Minibinder design against a Pseudomonadota response regulator

The target was a response regulator from Pseudomonadota, possibly a single domain of it: MPNETLKRILCVEDEADIQAIVRIALEAVGGFELMVCGSGHDALRDAPTYEPDLILLDVMMPKLDGPATLVELRKQPSLKNTPIVFMTAKVQTHEVEQYRKMGAADVIAKPFDPMTLSDTLRGIWNNVP

The starting binder: KKKLSKEELEEFIKVLEELSKELDRRFRKRKKEFPDDDDDDERKYEEERYIFRMRQIDRLKEFLKKRL

In silico complex, binder last:
């Protein structure tokens, strides 16, 4: 039974301005330790070594998108149970249901509120079985 | 959770200020290349995205400045 708090977050996001905003929102407002990967490929390379408690994953990325990245991350034994939360502009009910069926722990709408993002992630973490 | 030092807060504020300048520069450049047309859905989407991003930056800057 894990009794650990959410501490280490990996964010996968290709847009530099969103990267900077997420970094400051999660580090400064949330107090998290954060790694930012600019692509799904970088996430596949770095996530196993970083050992994140939670992965925040953008859906729309060039080359390897969020859903494809999730599938590949799950192939790695150390990440098999790591909560993955999608960030997406498309949050209609059927789309959210599809992401959860893929094994995402939850979905966060873009654009997000930088002042509440940390509390949202903590809420998701606390509800992971 | 470690409290951010004054130096770390100042660095984050600098990052946000530089980002704000770059976003404004990109938005103005794009607007000059494609004259304003309120009927263009893509242009309207880009404007709304820019406004929202600037608001995100402003809210983060306000938070950081209060902690200095």
């Amino acid at each position: 039974m894990p009794n650990e708090t959410l501490k280490r977050i990996l964010c996968v996001e290709d847009e530099a301005d969103i990267q900077a905003i997420v970094r400051i929102a999660l580090e400064a407002v949330g107090g998290f330790e954060l790694m930012v990967c600019g692509s799904g490929h970088d996430a596949l390379r770095d996530a196993p070594t970083y050992e994140p408690d939670l992965i925040l994953l953008d859906v729309m990325m060039p080359k390897l998108d969020g859903p494809a990245t999730l599938v590949e991350l799950r192939k790695q034994p150390s990440l098999k149970n790591t909560p993955i939360v999608f960030m997406t502009a498309k949050v209609q009910t059927h789309e959210v249901e599809q992401y959860r069926k893929m094994g995402a722990a939850d979905v966060i709408a873009k654009p997000f509120d930088p002042m509440t993002l940390s509390d949202t992630l903590r809420g998701i973490w606390n509800n992971v079985p | 959770k470690k409290k951010l030092s004054k130096e770390e807060l100042e660095e984050f504020i600098k990052v946000l200020e530089e980002l704000s300048k770059e976003l404004d520069r990109r938005f103005r450049k794009r607007k000059k290349e494609f004259p304003d047309d309120d009927d263009d859905d893509e242009r309207k989407y880009e404007e709304e995205r820019y406004i929202f991003r600037m608001r995100q930056i402003d809210r983060l800057k306000e938070f950081l400045k209060k902690r200095l």

All structures and binding effects described here were computed, and none was measured.

The first candidate carried L19V and L23K in the binder's first helix, where Leu19 lay against target Asp17 and Ile21, and Leu23 grazed Asp17. It scored far below the starting design, the initial reference. No reliable binding pose emerged; shortening one leucine and putting a charge in place of the other may have loosened the helix's fit.

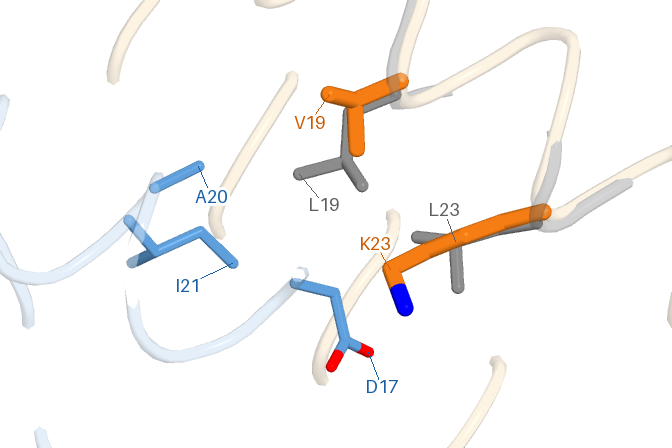
L19V and L23K near target Asp17, Ala20 and Ile21, with old side chains gray, new ones orange and target residues blue. Here and below, any dashes link polar atoms that lie close in one sampled model; the text follows the consensus of the predictions, so the two can differ.

F52H and L60F altered the second helix. Phe52 had touched target Pro111, while Leu60 sat among target Ile21, Ile24, Ala25 and Pro114. Predicted affinity fell sharply. The complex could not be modelled with confidence, perhaps because a rigid ring fitted Leu60's niche badly or histidine was too polar for Pro111.

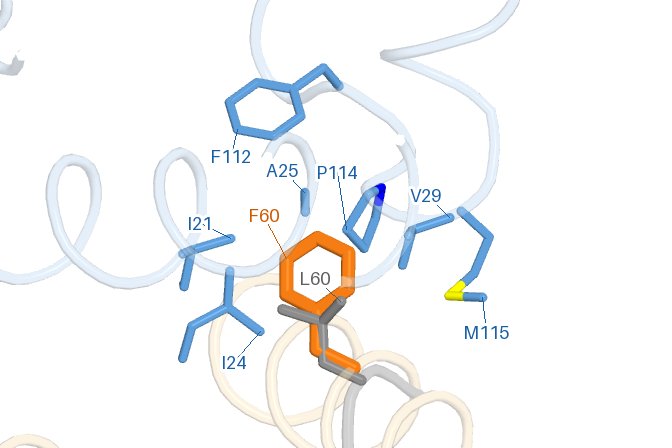
L60F among target Ile21, Ile24, Ala25, Val29, Phe112, Pro114 and Met115.

F52W and F63W enlarged Phe52, beside target Pro111, and Phe63, which covered target Ala28, Val29 and Met115. The candidate outperformed the reference in silico and replaced it. Trp52 reached target Ile18 and Phe112 as well as Pro111, and Trp63 kept the old partners. Binder Arg53 gained a salt bridge to target Glu15, though Gln56 lost a hydrogen bond to the target backbone. The larger rings probably buried more nonpolar surface, but their contributions could not be separated.

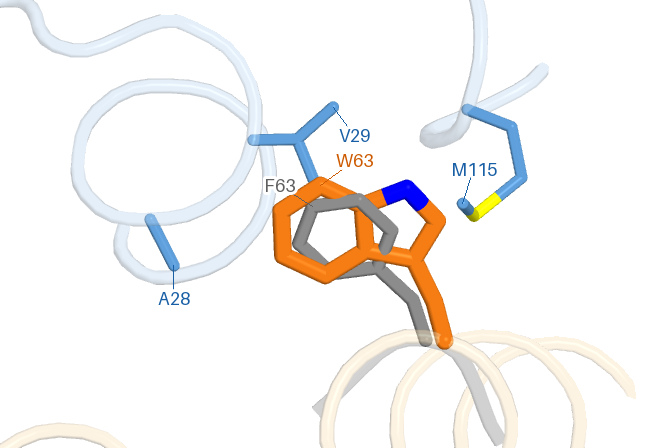
F63W beside target Ala28, Val29 and Met115.

Next came L4I, at a loop leucine touching target Ala28, and R49P, at a second-helix arginine paired with target Glu15. The swaps were predicted to diminish binding greatly. Ile4 still met Ala28, but Pro49 made no lasting contact. Proline removed the salt bridge and probably strained the helix too.

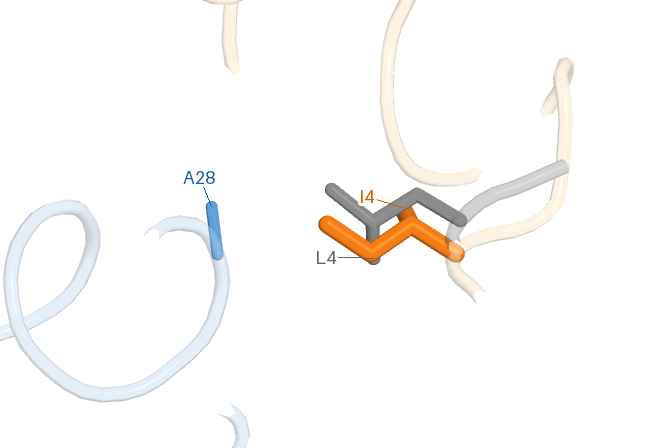
L4I next to target Ala28.

K1R, R53Q and L60M were tried together. Lys1 had brushed target Gly30, Arg53 had paired with target Glu15 and Asp17, and Leu60 had nestled among target Ile21, Ile24, Pro114 and Met115. This candidate scored far below the reference. Gln53 lost both salt bridges, Met60 no longer reached Met115, and Arg1 sat near the like-charged target Arg122. Poorer charge matching was a likely contributor.

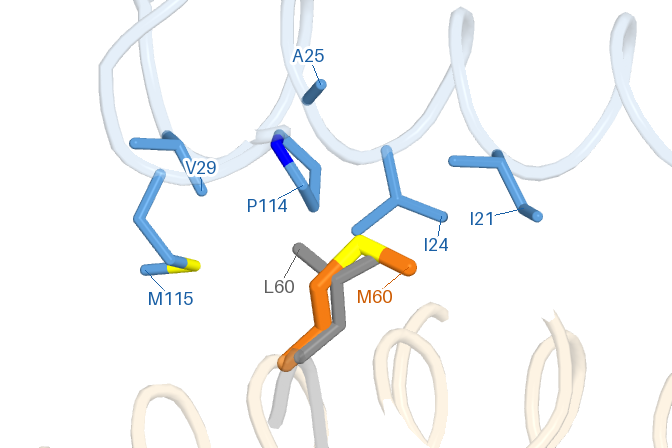
L60M with target Ile21, Ile24, Ala25, Val29, Pro114 and Met115.

L4W and R59A replaced Leu4, on target Ala28, and the second helix's Arg59, which paired with target Asp113 and leaned on Met115. Predicted affinity fell. Trp4 added a hydrogen bond to the Ala28 backbone, but Ala59 kept only the Met115 contact, and binder Trp52 slipped off target Ile18 and Phe112. These losses apparently outweighed the gains.

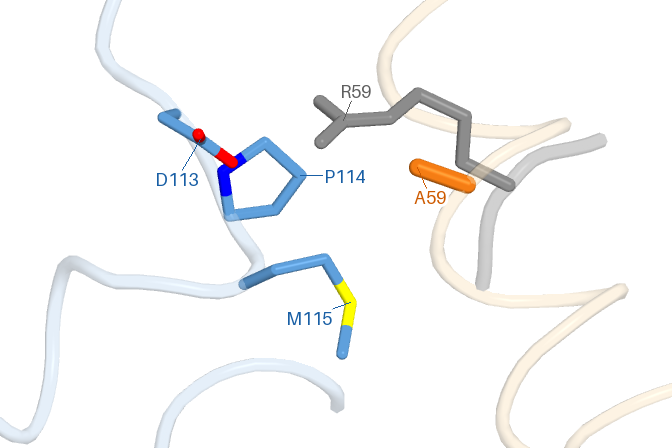
R59A near target Asp113, Pro114 and Met115.

Another candidate combined K1V, L23F and L64I. Lys1 had skimmed target Gly30, Leu23 had rested on target Asp17, and Leu64 had grazed target Ile24 and Ala28. It underperformed badly in silico. Val1 met target Gly31 and Phe23 stayed on Asp17, while Ile64 only brushed Ile24. Binder Arg49 lost its salt bridge and Trp52 left target Ile18, suggesting that contact at the edge came at the centre's expense.

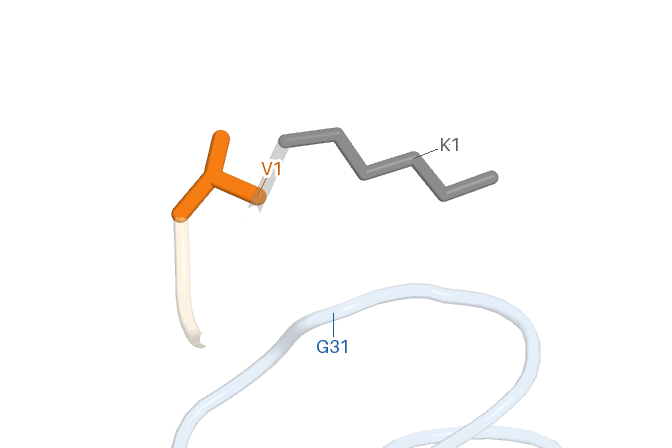
K1V beside target Gly31.

W52I and L60I put isoleucine in place of Trp52, which spanned target Ile18, Pro111 and Phe112, and Leu60, in its nonpolar niche. The pair was expected to reduce affinity severely. No dependable pose was found. Isoleucine offers less surface than tryptophan and branches closer to the backbone than leucine, so either site may have fitted poorly.

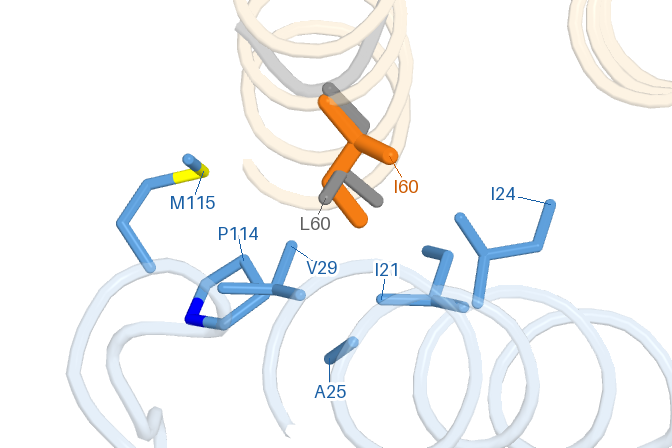
L60I among target Ile21, Ile24, Ala25, Val29, Pro114 and Met115.

L16F, R49S and R59V changed the first helix's Leu16, on target Ile24, and the arginines paired with target Glu15 and Asp113. The candidate scored below the reference. The binder shifted, with Phe16 adding target Ala20 and Ile21, and binder Arg26 moving from target Asp17 to Glu15. Ser49 lost contact and Val59 held only target Met115, so the extra packing seemingly could not repay the missing salt bridges.

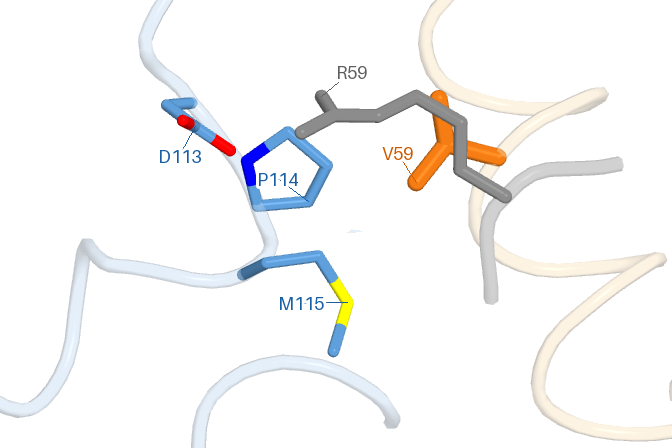
R59V near target Asp113, Pro114 and Met115.

L4I returned alongside F12I and L19F. Leu4 had touched target Ala28, the first helix's Phe12 had covered target Ile24 and Ala28, and Leu19 had met target Asp17. Predicted affinity dropped steeply. The binder's placement was too uncertain to read contacts, though losing a ring at position 12 or adding one at 19 could have unsettled the helix.

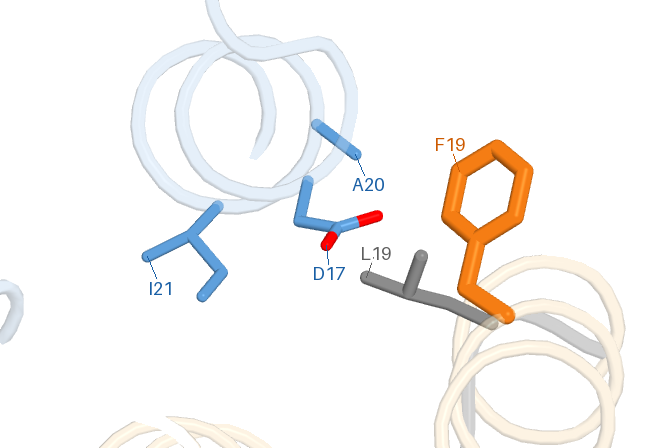
L19F near target Asp17, Ala20 and Ile21.

L19R and I57R introduced arginines at Leu19, beside target Asp17, and the second helix's Ile57, which lay on target Ile21. The candidate scored far below the reference. Arg19 paired with Asp17 and touched target Ala16, but Arg57 found no stable partner and binder Arg49 lost its salt bridge. A charge probably suited the nonpolar surface at Ile21 poorly.

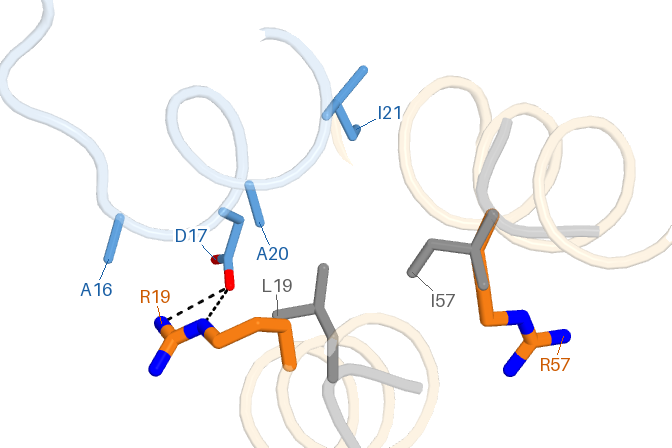
L19R and I57R with target Ala16, Asp17, Ala20 and Ile21.

R59N, L60D and L64I removed the arginine paired with target Asp113, the leucine between target Ile21 and Pro114, and the leucine skimming target Ile24 and Ala28. They were predicted to diminish binding drastically. Modelling gave no trustworthy complex. Burying aspartate among nonpolar residues would be costly, and asparagine could not supply Arg59's charge.

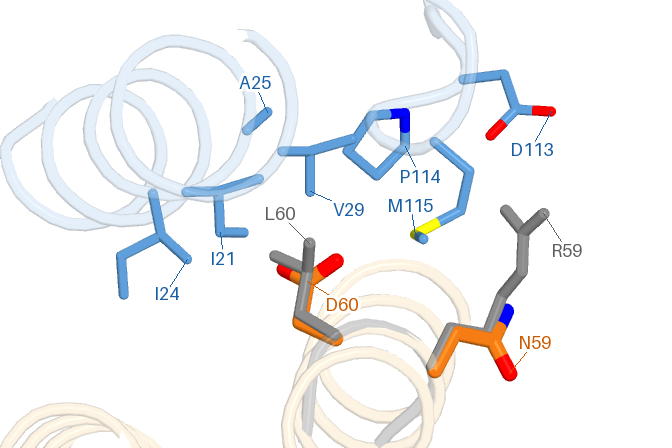
L60D and R59N with target Ile21, Ile24, Ala25, Val29, Asp113, Pro114 and Met115.

L23F was then paired with L60K, changing the leucine on target Asp17 and the one in the niche. This combination underperformed by a wide margin in silico. The pose was again unresolved, and a positive charge seemed no more welcome at position 60 than a negative one, although Phe23 may have contributed.

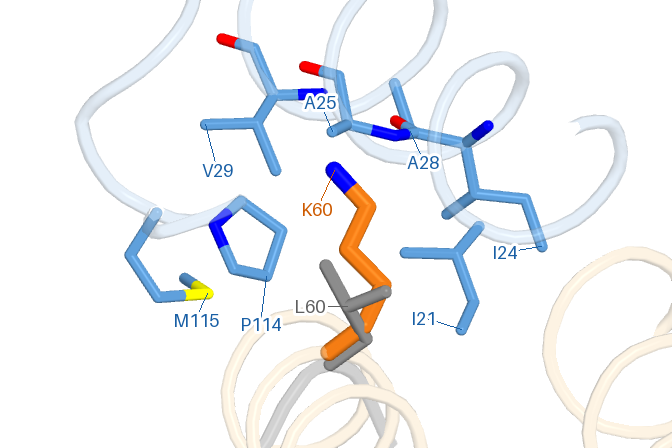
L60K among target Ile21, Ile24, Ala25, Ala28, Val29, Pro114 and Met115.

F12Y, L23V and Y50F changed Phe12, over target Ile24 and Ala28, Leu23, on target Asp17, and Tyr50, which had no lasting target contact. Predicted affinity rose, and this candidate became the reference. Tyr12 kept the ring's contacts and added a hydrogen bond to target Glu27. Val23 only brushed Asp17, Phe50 stayed clear of the target, and target Ile21 now met binder Trp52 instead of Arg53. The hydrogen bond was a plausible cause, though no swap was tested alone.

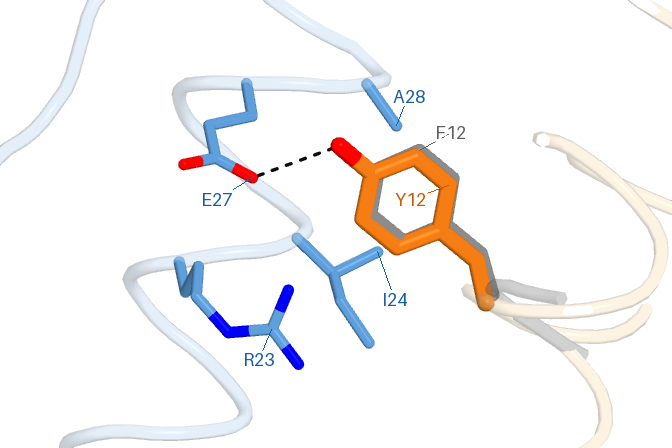
F12Y with target Arg23, Ile24, Glu27 and Ala28.

R26K and R53H replaced the first helix's Arg26, paired with target Asp17, and Arg53, paired with both Asp17 and Glu15. The swaps were expected to reduce affinity greatly. Lys26 kept its salt bridge, whereas His53 merely touched Asp17, and binder Trp52 lost target Ile18. Short and mostly uncharged, histidine probably could not serve the acidic patch.

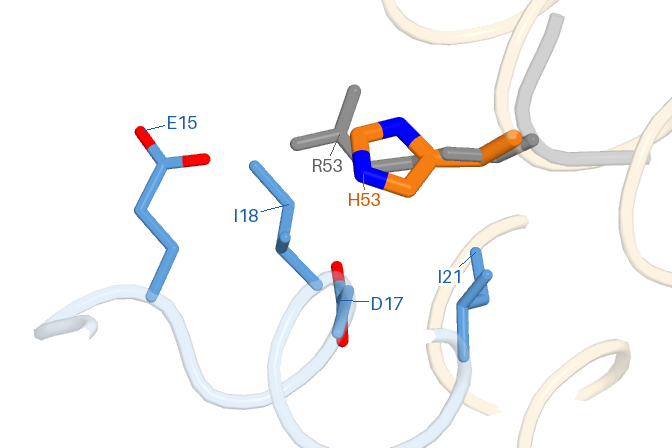
R53H near target Glu15, Asp17, Ile18 and Ile21.

L4N and L60Y exchanged the leucines on target Ala28 and in the niche around target Ile21 and Pro114. The result scored far below the reference. No credible pose remained. Every replacement of Leu60 had accompanied a large predicted loss, suggesting a close fit to leucine's shape, although other swaps were always present.

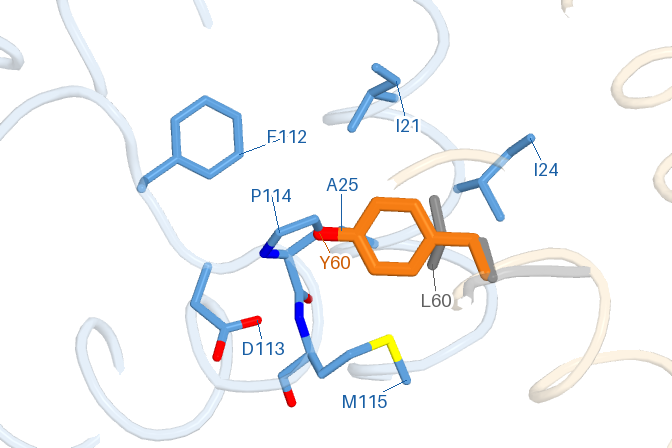
L60Y with target Ile21, Ile24, Ala25, Phe112, Asp113, Pro114 and Met115.

Y12F, R49S and L64F altered the tyrosine bonded to target Glu27, the arginine paired with target Glu15, and the leucine grazing target Ile24 and Ala28. Predicted affinity fell a long way. Phe12 retained only Ala28, and Ser49 lost contact. Phe64 settled against Ile24 and Ala28, but binder Leu4 and Trp63 left Ala28. Lost polar bonds and crowding by the new ring may both have mattered.

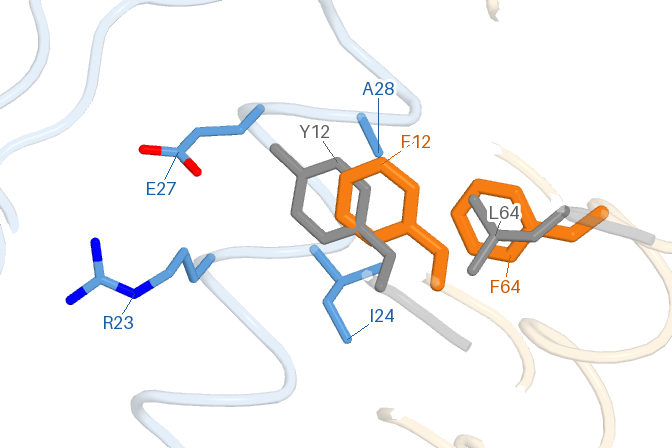
Y12F and L64F with target Arg23, Ile24, Glu27 and Ala28.

D36E and D40K changed loop aspartates with no lasting target contact, while R53K replaced the arginine that paired with target Glu15 and Asp17 and touched Ile18. The candidate scored about level with the reference, which was retained. The loop residues stayed clear, and Lys53 kept both salt bridges while losing Ile18. Set beside the glutamine and histidine results, this suggested that position 53 chiefly needed a long, positive side chain.

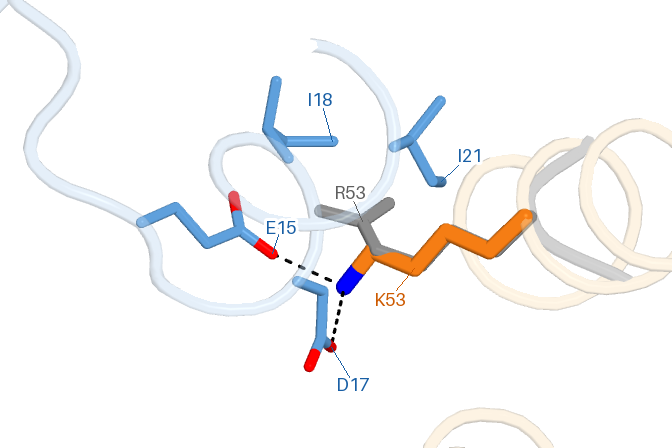
R53K near target Glu15, Asp17, Ile18 and Ile21.

V15K, L16I and W63M changed Val15 and Leu16, both on target Ile24, and Trp63, over target Ala28, Val29 and Met115. The candidate underperformed in silico. Ile16 held Ile24, but Lys15 lost contact and Met63 no longer reached Ala28. Thinner nonpolar coverage probably outweighed a new hydrogen bond from binder Arg67 to the Ala28 backbone.

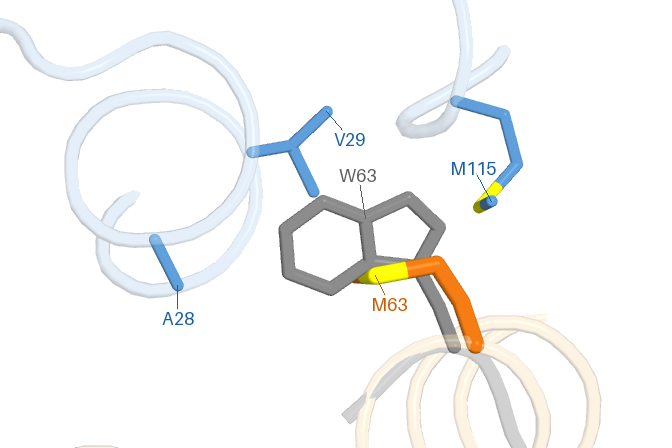
W63M beside target Ala28, Val29 and Met115.

The best design carried F12Y, L23V, Y50F, F52W and F63W, scored far above the start, and had a confidently modelled interface: KKKLSKEELEEYIKVLEELSKEVDRRFRKRKKEFPDDDDDDERKYEEERFIWRMRQIDRLKEWLKKRL

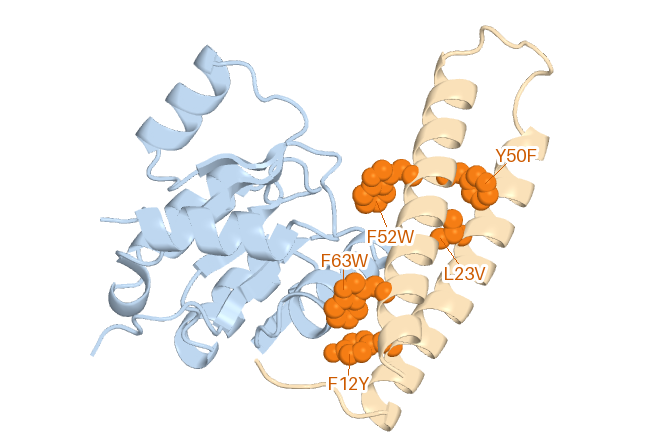
The final complex, with the target pale blue, the binder pale orange and side chains differing from the start as orange spheres.

Overall, the predictions favored a nonpolar centre flanked by positive charges. Binder Leu60 fitted among target Ile21, Ile24, Pro114 and Met115, with Val15, Leu16 and Ile57 supplying nonpolar contact nearby. Large aromatics were favored at binder position 52, over target Ile18, Ile21, Pro111 and Phe112, and at 63, over target Ala28, Val29 and Met115. Tyrosine at 12 both covered target Ile24 and Ala28 and bonded to Glu27. Target Glu15, Asp17 and Asp113 were matched by binder arginines at 26, 49, 53 and 59, with lysine tolerated at 53.

The predictions disfavored replacing Leu60 or Leu19, shrinking the aromatics, putting charge against the nonpolar patch, and removing the positive charge at 49, 53 or 59. New peripheral contacts did not appear to compensate for such losses. Because swaps always came in groups, each positional preference remained an inference.